# Fitting a helical minibinder to a PadR family regulator

This site on a PadR family transcriptional regulator from Actinomycetota poses a problem of mixed chemistry. Glycines leave stretches of backbone exposed, aromatic rings and prolines offer nonpolar surfaces, and charged side chains lie among them. A binder has to cover the nonpolar parts without stranding the polar groups. All structures and binding outcomes here are predictions drawn from computed models, and none is measured.

Target sequence: MRGVLGLCVLRTVADGDTYGYAIAQGLERAGLGTVKGGTLYPLLSRFESAGLLEAQWEPGDGGPGRKHYRLTEDGHRELREGSARWARFADLTRTRLTGHPPATGPATTPRKQP

Starting minibinder, 91 residues: MKLTEEEEFDLAFYLEAIIELKPSDKLKEGKQKIIDFVNALRKNSSKLSEEYKRKQAKELLDILDEMEKEFPENKELFEFAKEHLKFIESQ

Predicted starting complex, target first:
Amino acid sequence: MRGVLGLCVLRTVADGDTYGYAIAQGLERAGLGTVKGGTLYPLLSRFESAGLLEAQWEPGDGGPGRKHYRLTEDGHRELREGSARWARFADLTRTRLTGHPPATGPATTPRKQP
Amino acid sequence: MKLTEEEEFDLAFYLEAIIELKPSDKLKEGKQKIIDFVNALRKNSSKLSEEYKRKQAKELLDILDEMEKEFPENKELFEFAKEHLKFIESQ
């Protein structure tokens, strides 16, 4: 869940949900349920420290300000490459749990055998 | 005038992150007051008086001032929470 949740957070920010409330709403719309600040904020902080997100404080209009996030170039790369790594890991894990070889390569059919 | 629903949600977000820092046992009563306030905001915010919110914000500001001493590396998180609480207190 943690790796997938992180990728979903990056996707949600990339889609324009850039602050705590908006990110949480975007994750809920994606079917990930309610994500609390105790889970989401440390993820955002780690991504910022790792250079995948950058943040900017925006002053409030009649209220407190708001911290906005956006993906860096490294963040966009991690979203693309991390999603691919996760997909490969999911295929590998399914093979181990079922004992069947993964589907590999385009045009490969079950009869061609690896 | 008062925090929007989105701003109250963000406040709850910051407070939840703070209690997950696992403050020491000497701060467990302060931690519980934070938890109680977050639960009240998420469950019944529209039924809470502004005076109640102001009073709680004042108490939580004192709690956060003490609690952040255990987490100097998290100064920004405490600043975000306190900014929202100061706004409530000033209303």

The binder meets the target mainly through its helices 1 and 4. Each mutant is made from the template, the best design so far, and compared with it.

## The helix faces at target Y41 and P64

F71D/N74D/L77F changes two loop residues that have no steady target contact, along with L77, which rests against target Y41 from helix 4. The mutant is expected to be a far weaker binder. It has no reliable docked structure, so the cost of the added charges cannot be separated from that of the larger ring.

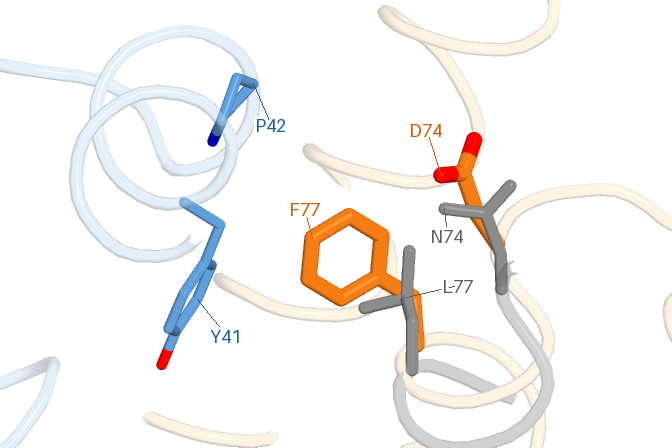
L77F and N74D near target Y41 and P42, with old side chains in gray, new ones in orange and target residues in blue. The close-ups each come from a single predicted structure, whose polar contacts are dashed; the description keeps to bonds found in a majority of the models.

E7Q replaces a helix 1 glutamate that lies against target P64. The modelled interface improves, and this mutant becomes the template. Q7 touches the same proline, so the contacts do not explain the gain; a neutral amide may be easier to hold beside a nonpolar ring than a carboxylate.

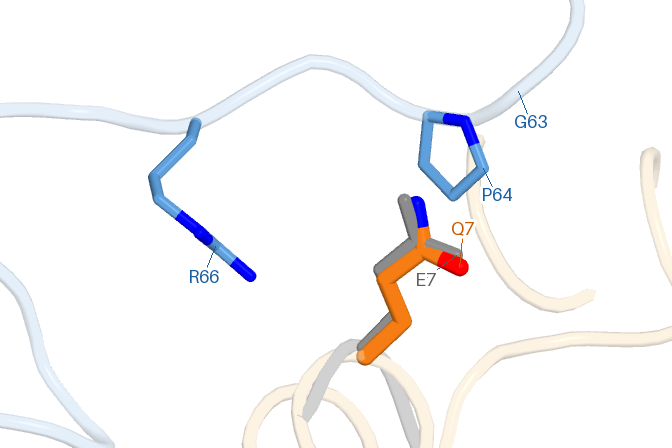
E7Q beside target G63, P64 and R66.

A17L/H84S alters a helix 1 contact with target Y41 and a helix 4 contact with target P64. The result is a large predicted loss, with no dependable binding pose. Leucine may crowd a space suited to alanine, or serine may leave the proline uncovered.

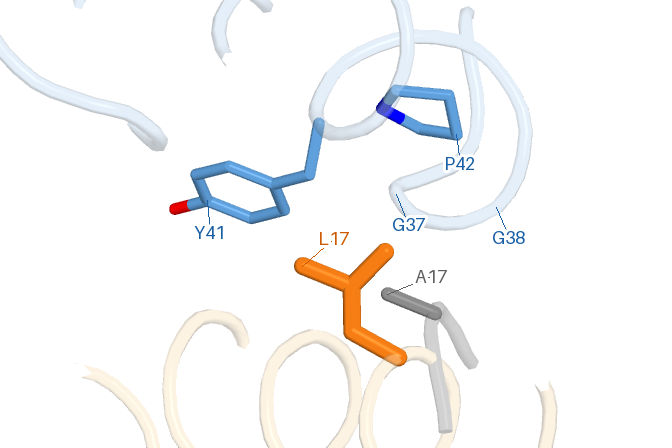
A17L near target G37, G38, Y41 and P42.

## Polar contacts and aromatic packing

E6L/E16V/F80Y spans both helices. In helix 1, E6 hydrogen-bonds to target Y19, touches Y21 and pairs with R66, while binder E16 lies along target K36 and G37, bonding to the glycine's backbone. In helix 4, F80 meets target W57 and K67. Together the changes are predicted to impair binding severely. No trustworthy pose emerges, but neither aliphatic replacement can make the polar bonds of a glutamate.

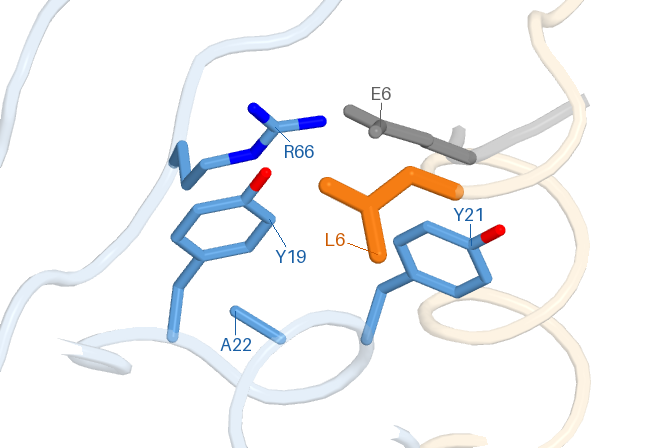
E6L, laid onto the template's pose, with target Y19, Y21, A22 and R66.

F13I/F80H replaces two phenylalanines: F13 in helix 1 covers target K36, G37 and L40, and binder F80 covers target W57 and K67. The modelled interface deteriorates sharply. I13 touches target G20, G37 and Y41, while H80 keeps only target W57. Both positions probably lose useful nonpolar surface.

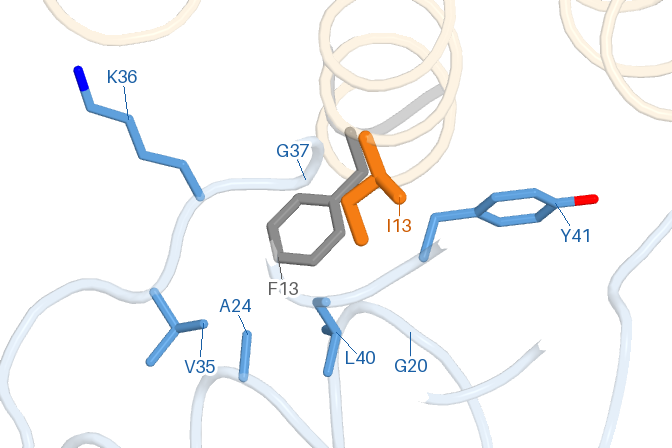
F13I among target G20, A24, K36, G37, L40 and Y41.

F13V/A17L/F80L changes the same two rings, plus the alanine beside target Y41. A much weaker binder is expected, and its placement is uncertain. Branched side chains may substitute poorly for flat rings, although A17L, shared with an earlier predicted loss, could also be responsible.

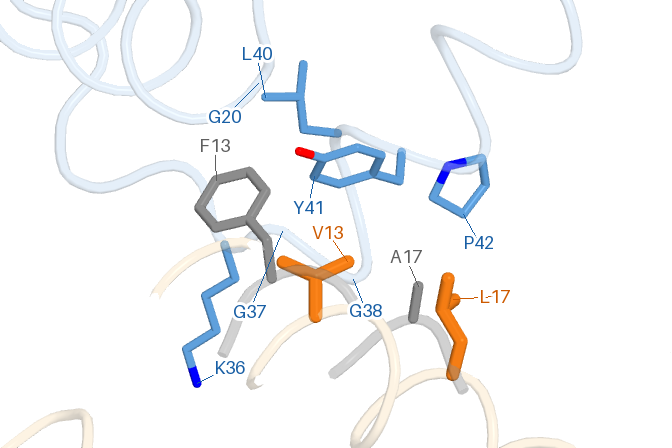
F13V and A17L near target G20, G37, G38, L40 and Y41.

E16L/L77Y/H84Y alters the residues facing target K36 and G37, Y41, and P64, respectively. The predicted loss is large. With no credible complex to inspect, the missing carboxylate and the bulk of two tyrosines both remain possible causes.

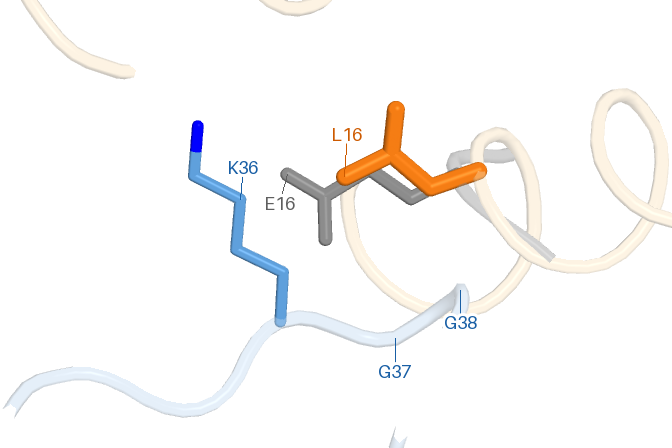
E16L, laid onto the template's pose, beside target K36, G37 and G38.

## The target's glycine and proline loop

H84R acts alone on the helix 4 histidine that touches target P64. It is predicted to impair binding. R84 keeps that contact and adds a hydrogen bond to the backbone of target G65, but binder Q7 loses target P64 and binder F9 loses target A24. Accommodating the long side chain may shift helix 1, costing more than the new bond returns.

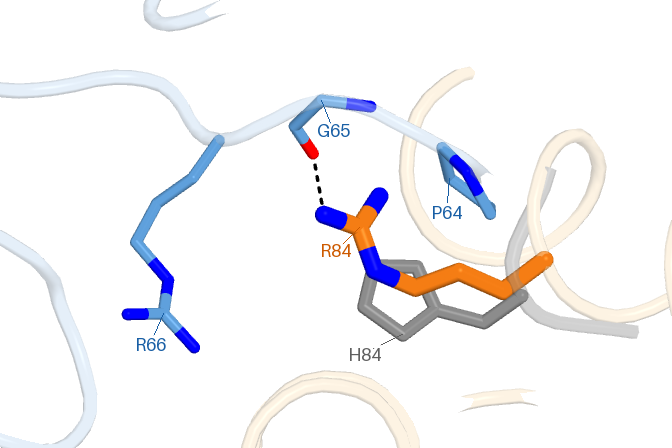
H84R beside target P64, G65 and R66.

In D10S/E83I/F87M, the original helix 1 aspartate pairs with target R66 and bonds to the backbone of target Y21. On helix 4, E83 touches target W57 and P64 and bonds to the G65 backbone, while binder F87 covers target G62, G63 and P64. The modelled interface deteriorates. S10 makes no lasting contact, and I83 and M87 reach only target P64. Lost polar bonds and thinner coverage of the loop are both plausible reasons.

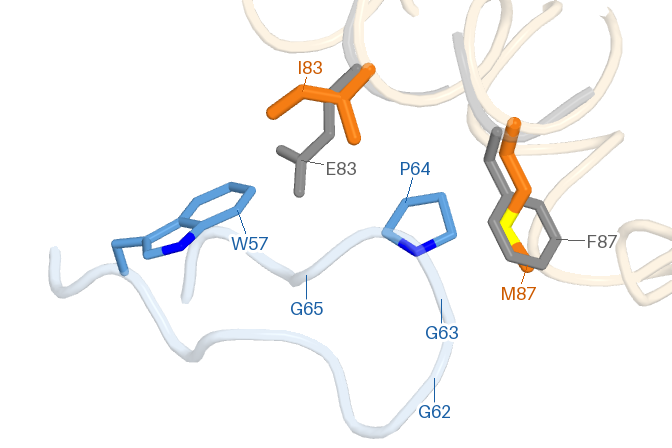
F87M and E83I with target W57 and the loop from G62 to G65.

## Along binder helix 1

A12L enlarges a helix 1 residue with no persistent target contact. Predicted binding is essentially unchanged, and the template stays. L12 also makes no steady contact, which probably explains the indifference, although binder D10 loses its backbone bond to target Y21 and binder F13 loses target K36.

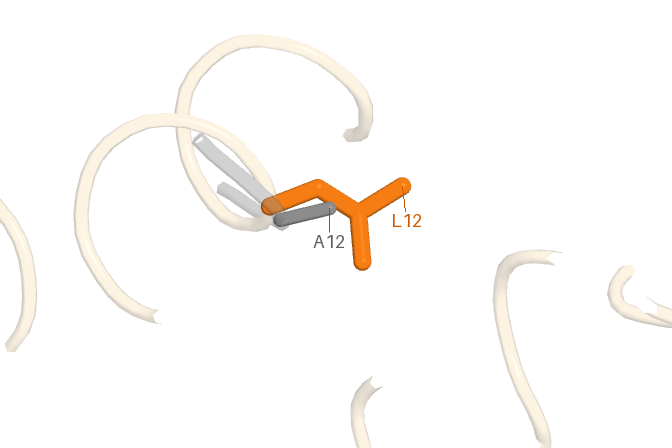
A12L, with no target residue close enough to be drawn.

E6D/F13Y shortens the glutamate that reaches target Y19, Y21 and R66, and adds a hydroxyl to the ring on target K36, G37 and L40. This mutant is expected to be a weaker binder. Y13 touches target G20, A24, G37, L40 and Y41 and bonds to the V35 backbone, but binder D6 only grazes target R66. Binder F9, D10 and E16 also lose contacts. The shorter acid may cancel any benefit from tyrosine, though neither change is tested alone.

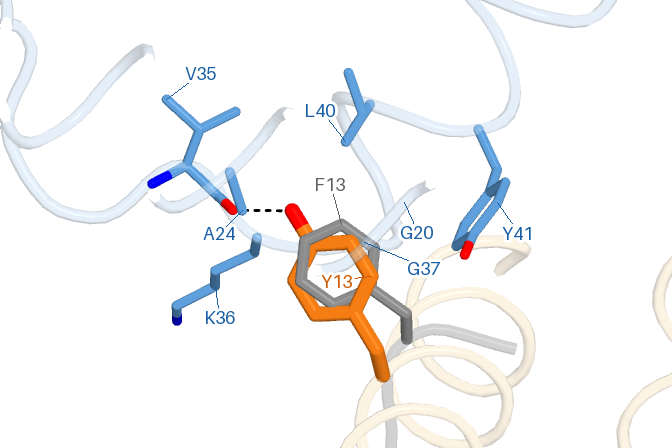
F13Y among target G20, A24, V35, G37, L40 and Y41.

Q7D/A17T changes the glutamine against target P64 and the alanine against target Y41. It is predicted to impair binding greatly, and no reliable pose results. A negative charge beside the proline may be unwelcome, consistent with E7Q, while the branched threonine may crowd the target or strain the helix.

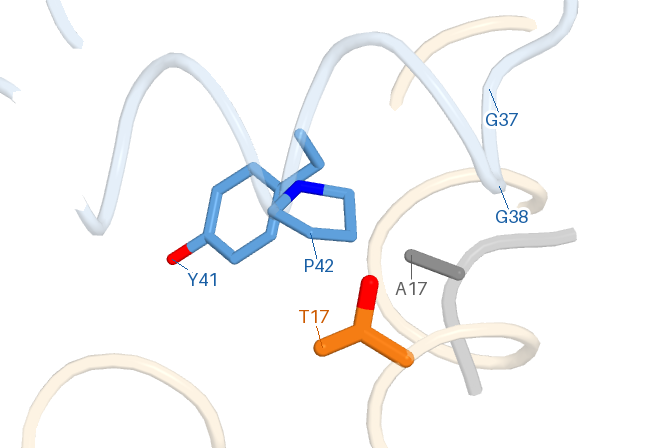
A17T near target G37, G38, Y41 and P42.

F9R/D10E replaces the ring lying on target Y21 and A24, and lengthens the acid that engages target R66 and the Y21 backbone. The outcome is a predicted gain, and both changes enter the template. R9 only brushes target Y21, whereas E10 lies against target Y19, Y21 and R66 and keeps the salt bridge. Binder F13, A17 and E20 gain contacts with target Y21, G37 and K36, respectively, while binder E6 loses its polar bonds and Q7 leaves the target proline. The helix seems to settle differently, and neither change can take sole credit.

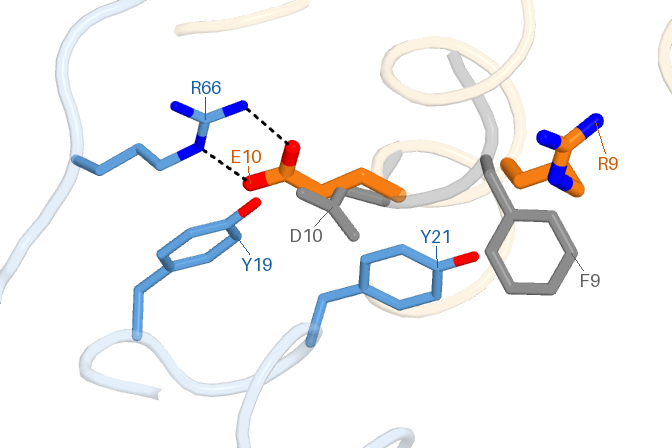
D10E and F9R near target Y19, Y21 and R66, with the old binder laid onto the new pose.

## Across both helices, from target P64 to Y41

L3Y/H84L/F87S changes an N-terminal loop residue and two helix 4 residues that all touch target P64, with F87 also covering target G62 and G63. A far weaker binder is expected. The model cannot place it with confidence; disrupting the cluster around the proline is a likely cause.

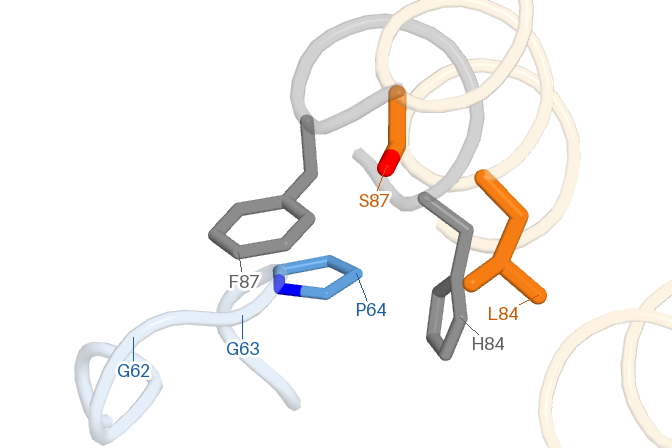
F87S and H84L beside target G62, G63 and P64.

R9N/F80K replaces the arginine skimming target Y21 and the ring that, in this template, touches target Y41, W57 and K67. The modelled interface holds about level, and neither change is kept. N9 rests on target Y21, and K80 retains only target W57. Binder E6 regains its salt bridge, and binder Q7 and E10 bond to the target backbone, though both acids lose tyrosine contacts. The new polar bonds may offset the lost packing.

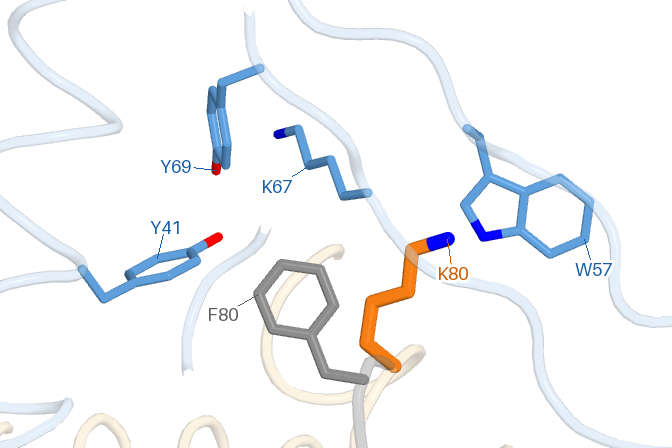
F80K with target Y41, W57, K67 and Y69.

E10D/A12L/F13W lies wholly in helix 1. E10 touches target Y19, Y21 and R66; binder A12 has no steady partner; and binder F13 now meets target Y21, A24, K36, G37 and Y41. The modelled interface improves greatly, making this mutant the template. W13 spreads over target G20, Y21, A24, G37 and Y41 and hydrogen-bonds to that last tyrosine. Binder D10 keeps the salt bridge, L12 stays out of contact, and Q7 bonds to the backbone of target G60 and P64. The broad indole, with its NH donor, plausibly suits this glycine and tyrosine surface. A12L alone is neutral on an earlier template, but F13W is never separated from E10D.

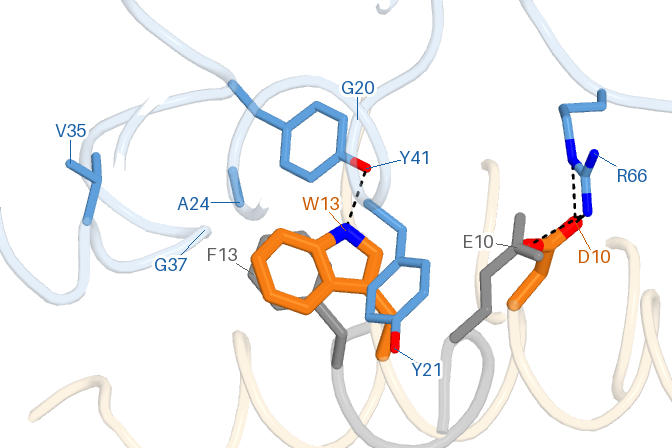
F13W and E10D among target G20, Y21, A24, G37, Y41 and R66.

F80N puts a small amide in place of the helix 4 ring against target Y41, W57 and K67. The predicted loss is large, and the template stays. N80 hydrogen-bonds to target Y41 but loses the ring's packing, and binder W13 loses its own bond to that tyrosine. Binder E76 trades a bond to target S45 for one to target Y69. Asparagine probably lacks the nonpolar reach that phenylalanine supplies and that lysine's long chain may partly imitate.

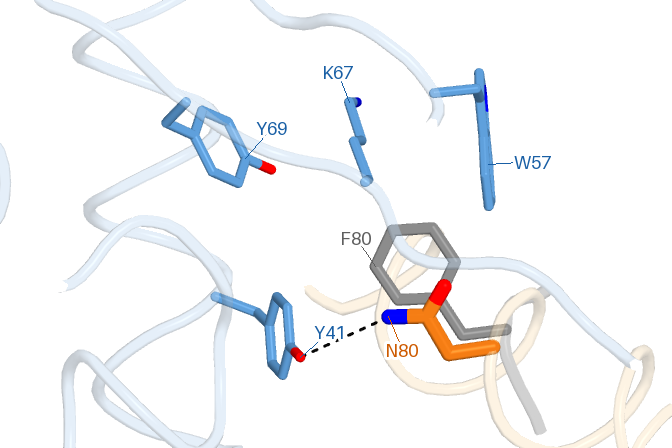
F80N with target Y41, W57, K67 and Y69.

## The whole interface

The best design is the template produced by E10D/A12L/F13W. It differs from the start by E7Q/F9R/A12L/F13W, position 10 having returned to aspartate. It is expected to be a far stronger binder than the starting design, and its interface is modelled with confidence.

Final sequence: MKLTEEQERDLLWYLEAIIELKPSDKLKEGKQKIIDFVNALRKNSSKLSEEYKRKQAKELLDILDEMEKEFPENKELFEFAKEHLKFIESQ

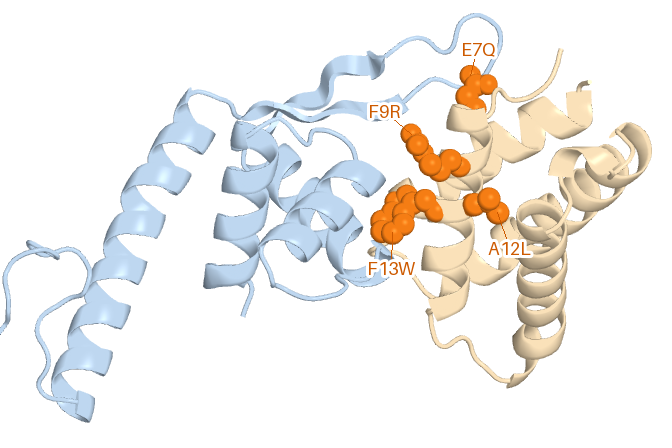
The final complex, with the target in pale blue, the binder in pale orange and side chains that differ from the start as orange spheres.

On helix 1, the predictions favor tryptophan at position 13 to cover the target's glycines and tyrosines, an acid at 10 to pair with target R66, and neutral glutamine at 7 beside target P64. Glutamates at 6 and 16 and a small alanine at 17 appear worth keeping, though that evidence comes from combined changes. Positions 9 and 12 are more permissive.

On helix 4, they favor phenylalanine at 80 against target Y41, W57 and K67, with binder L77 nearby. Binder E83, H84 and F87, joined by L3, should stay around target P64. The predictions argue against a short polar residue at 80, arginine at 84 and, less directly, aliphatic residues at 13. An added hydrogen bond is a poor trade in these models when it comes at the expense of broad packing.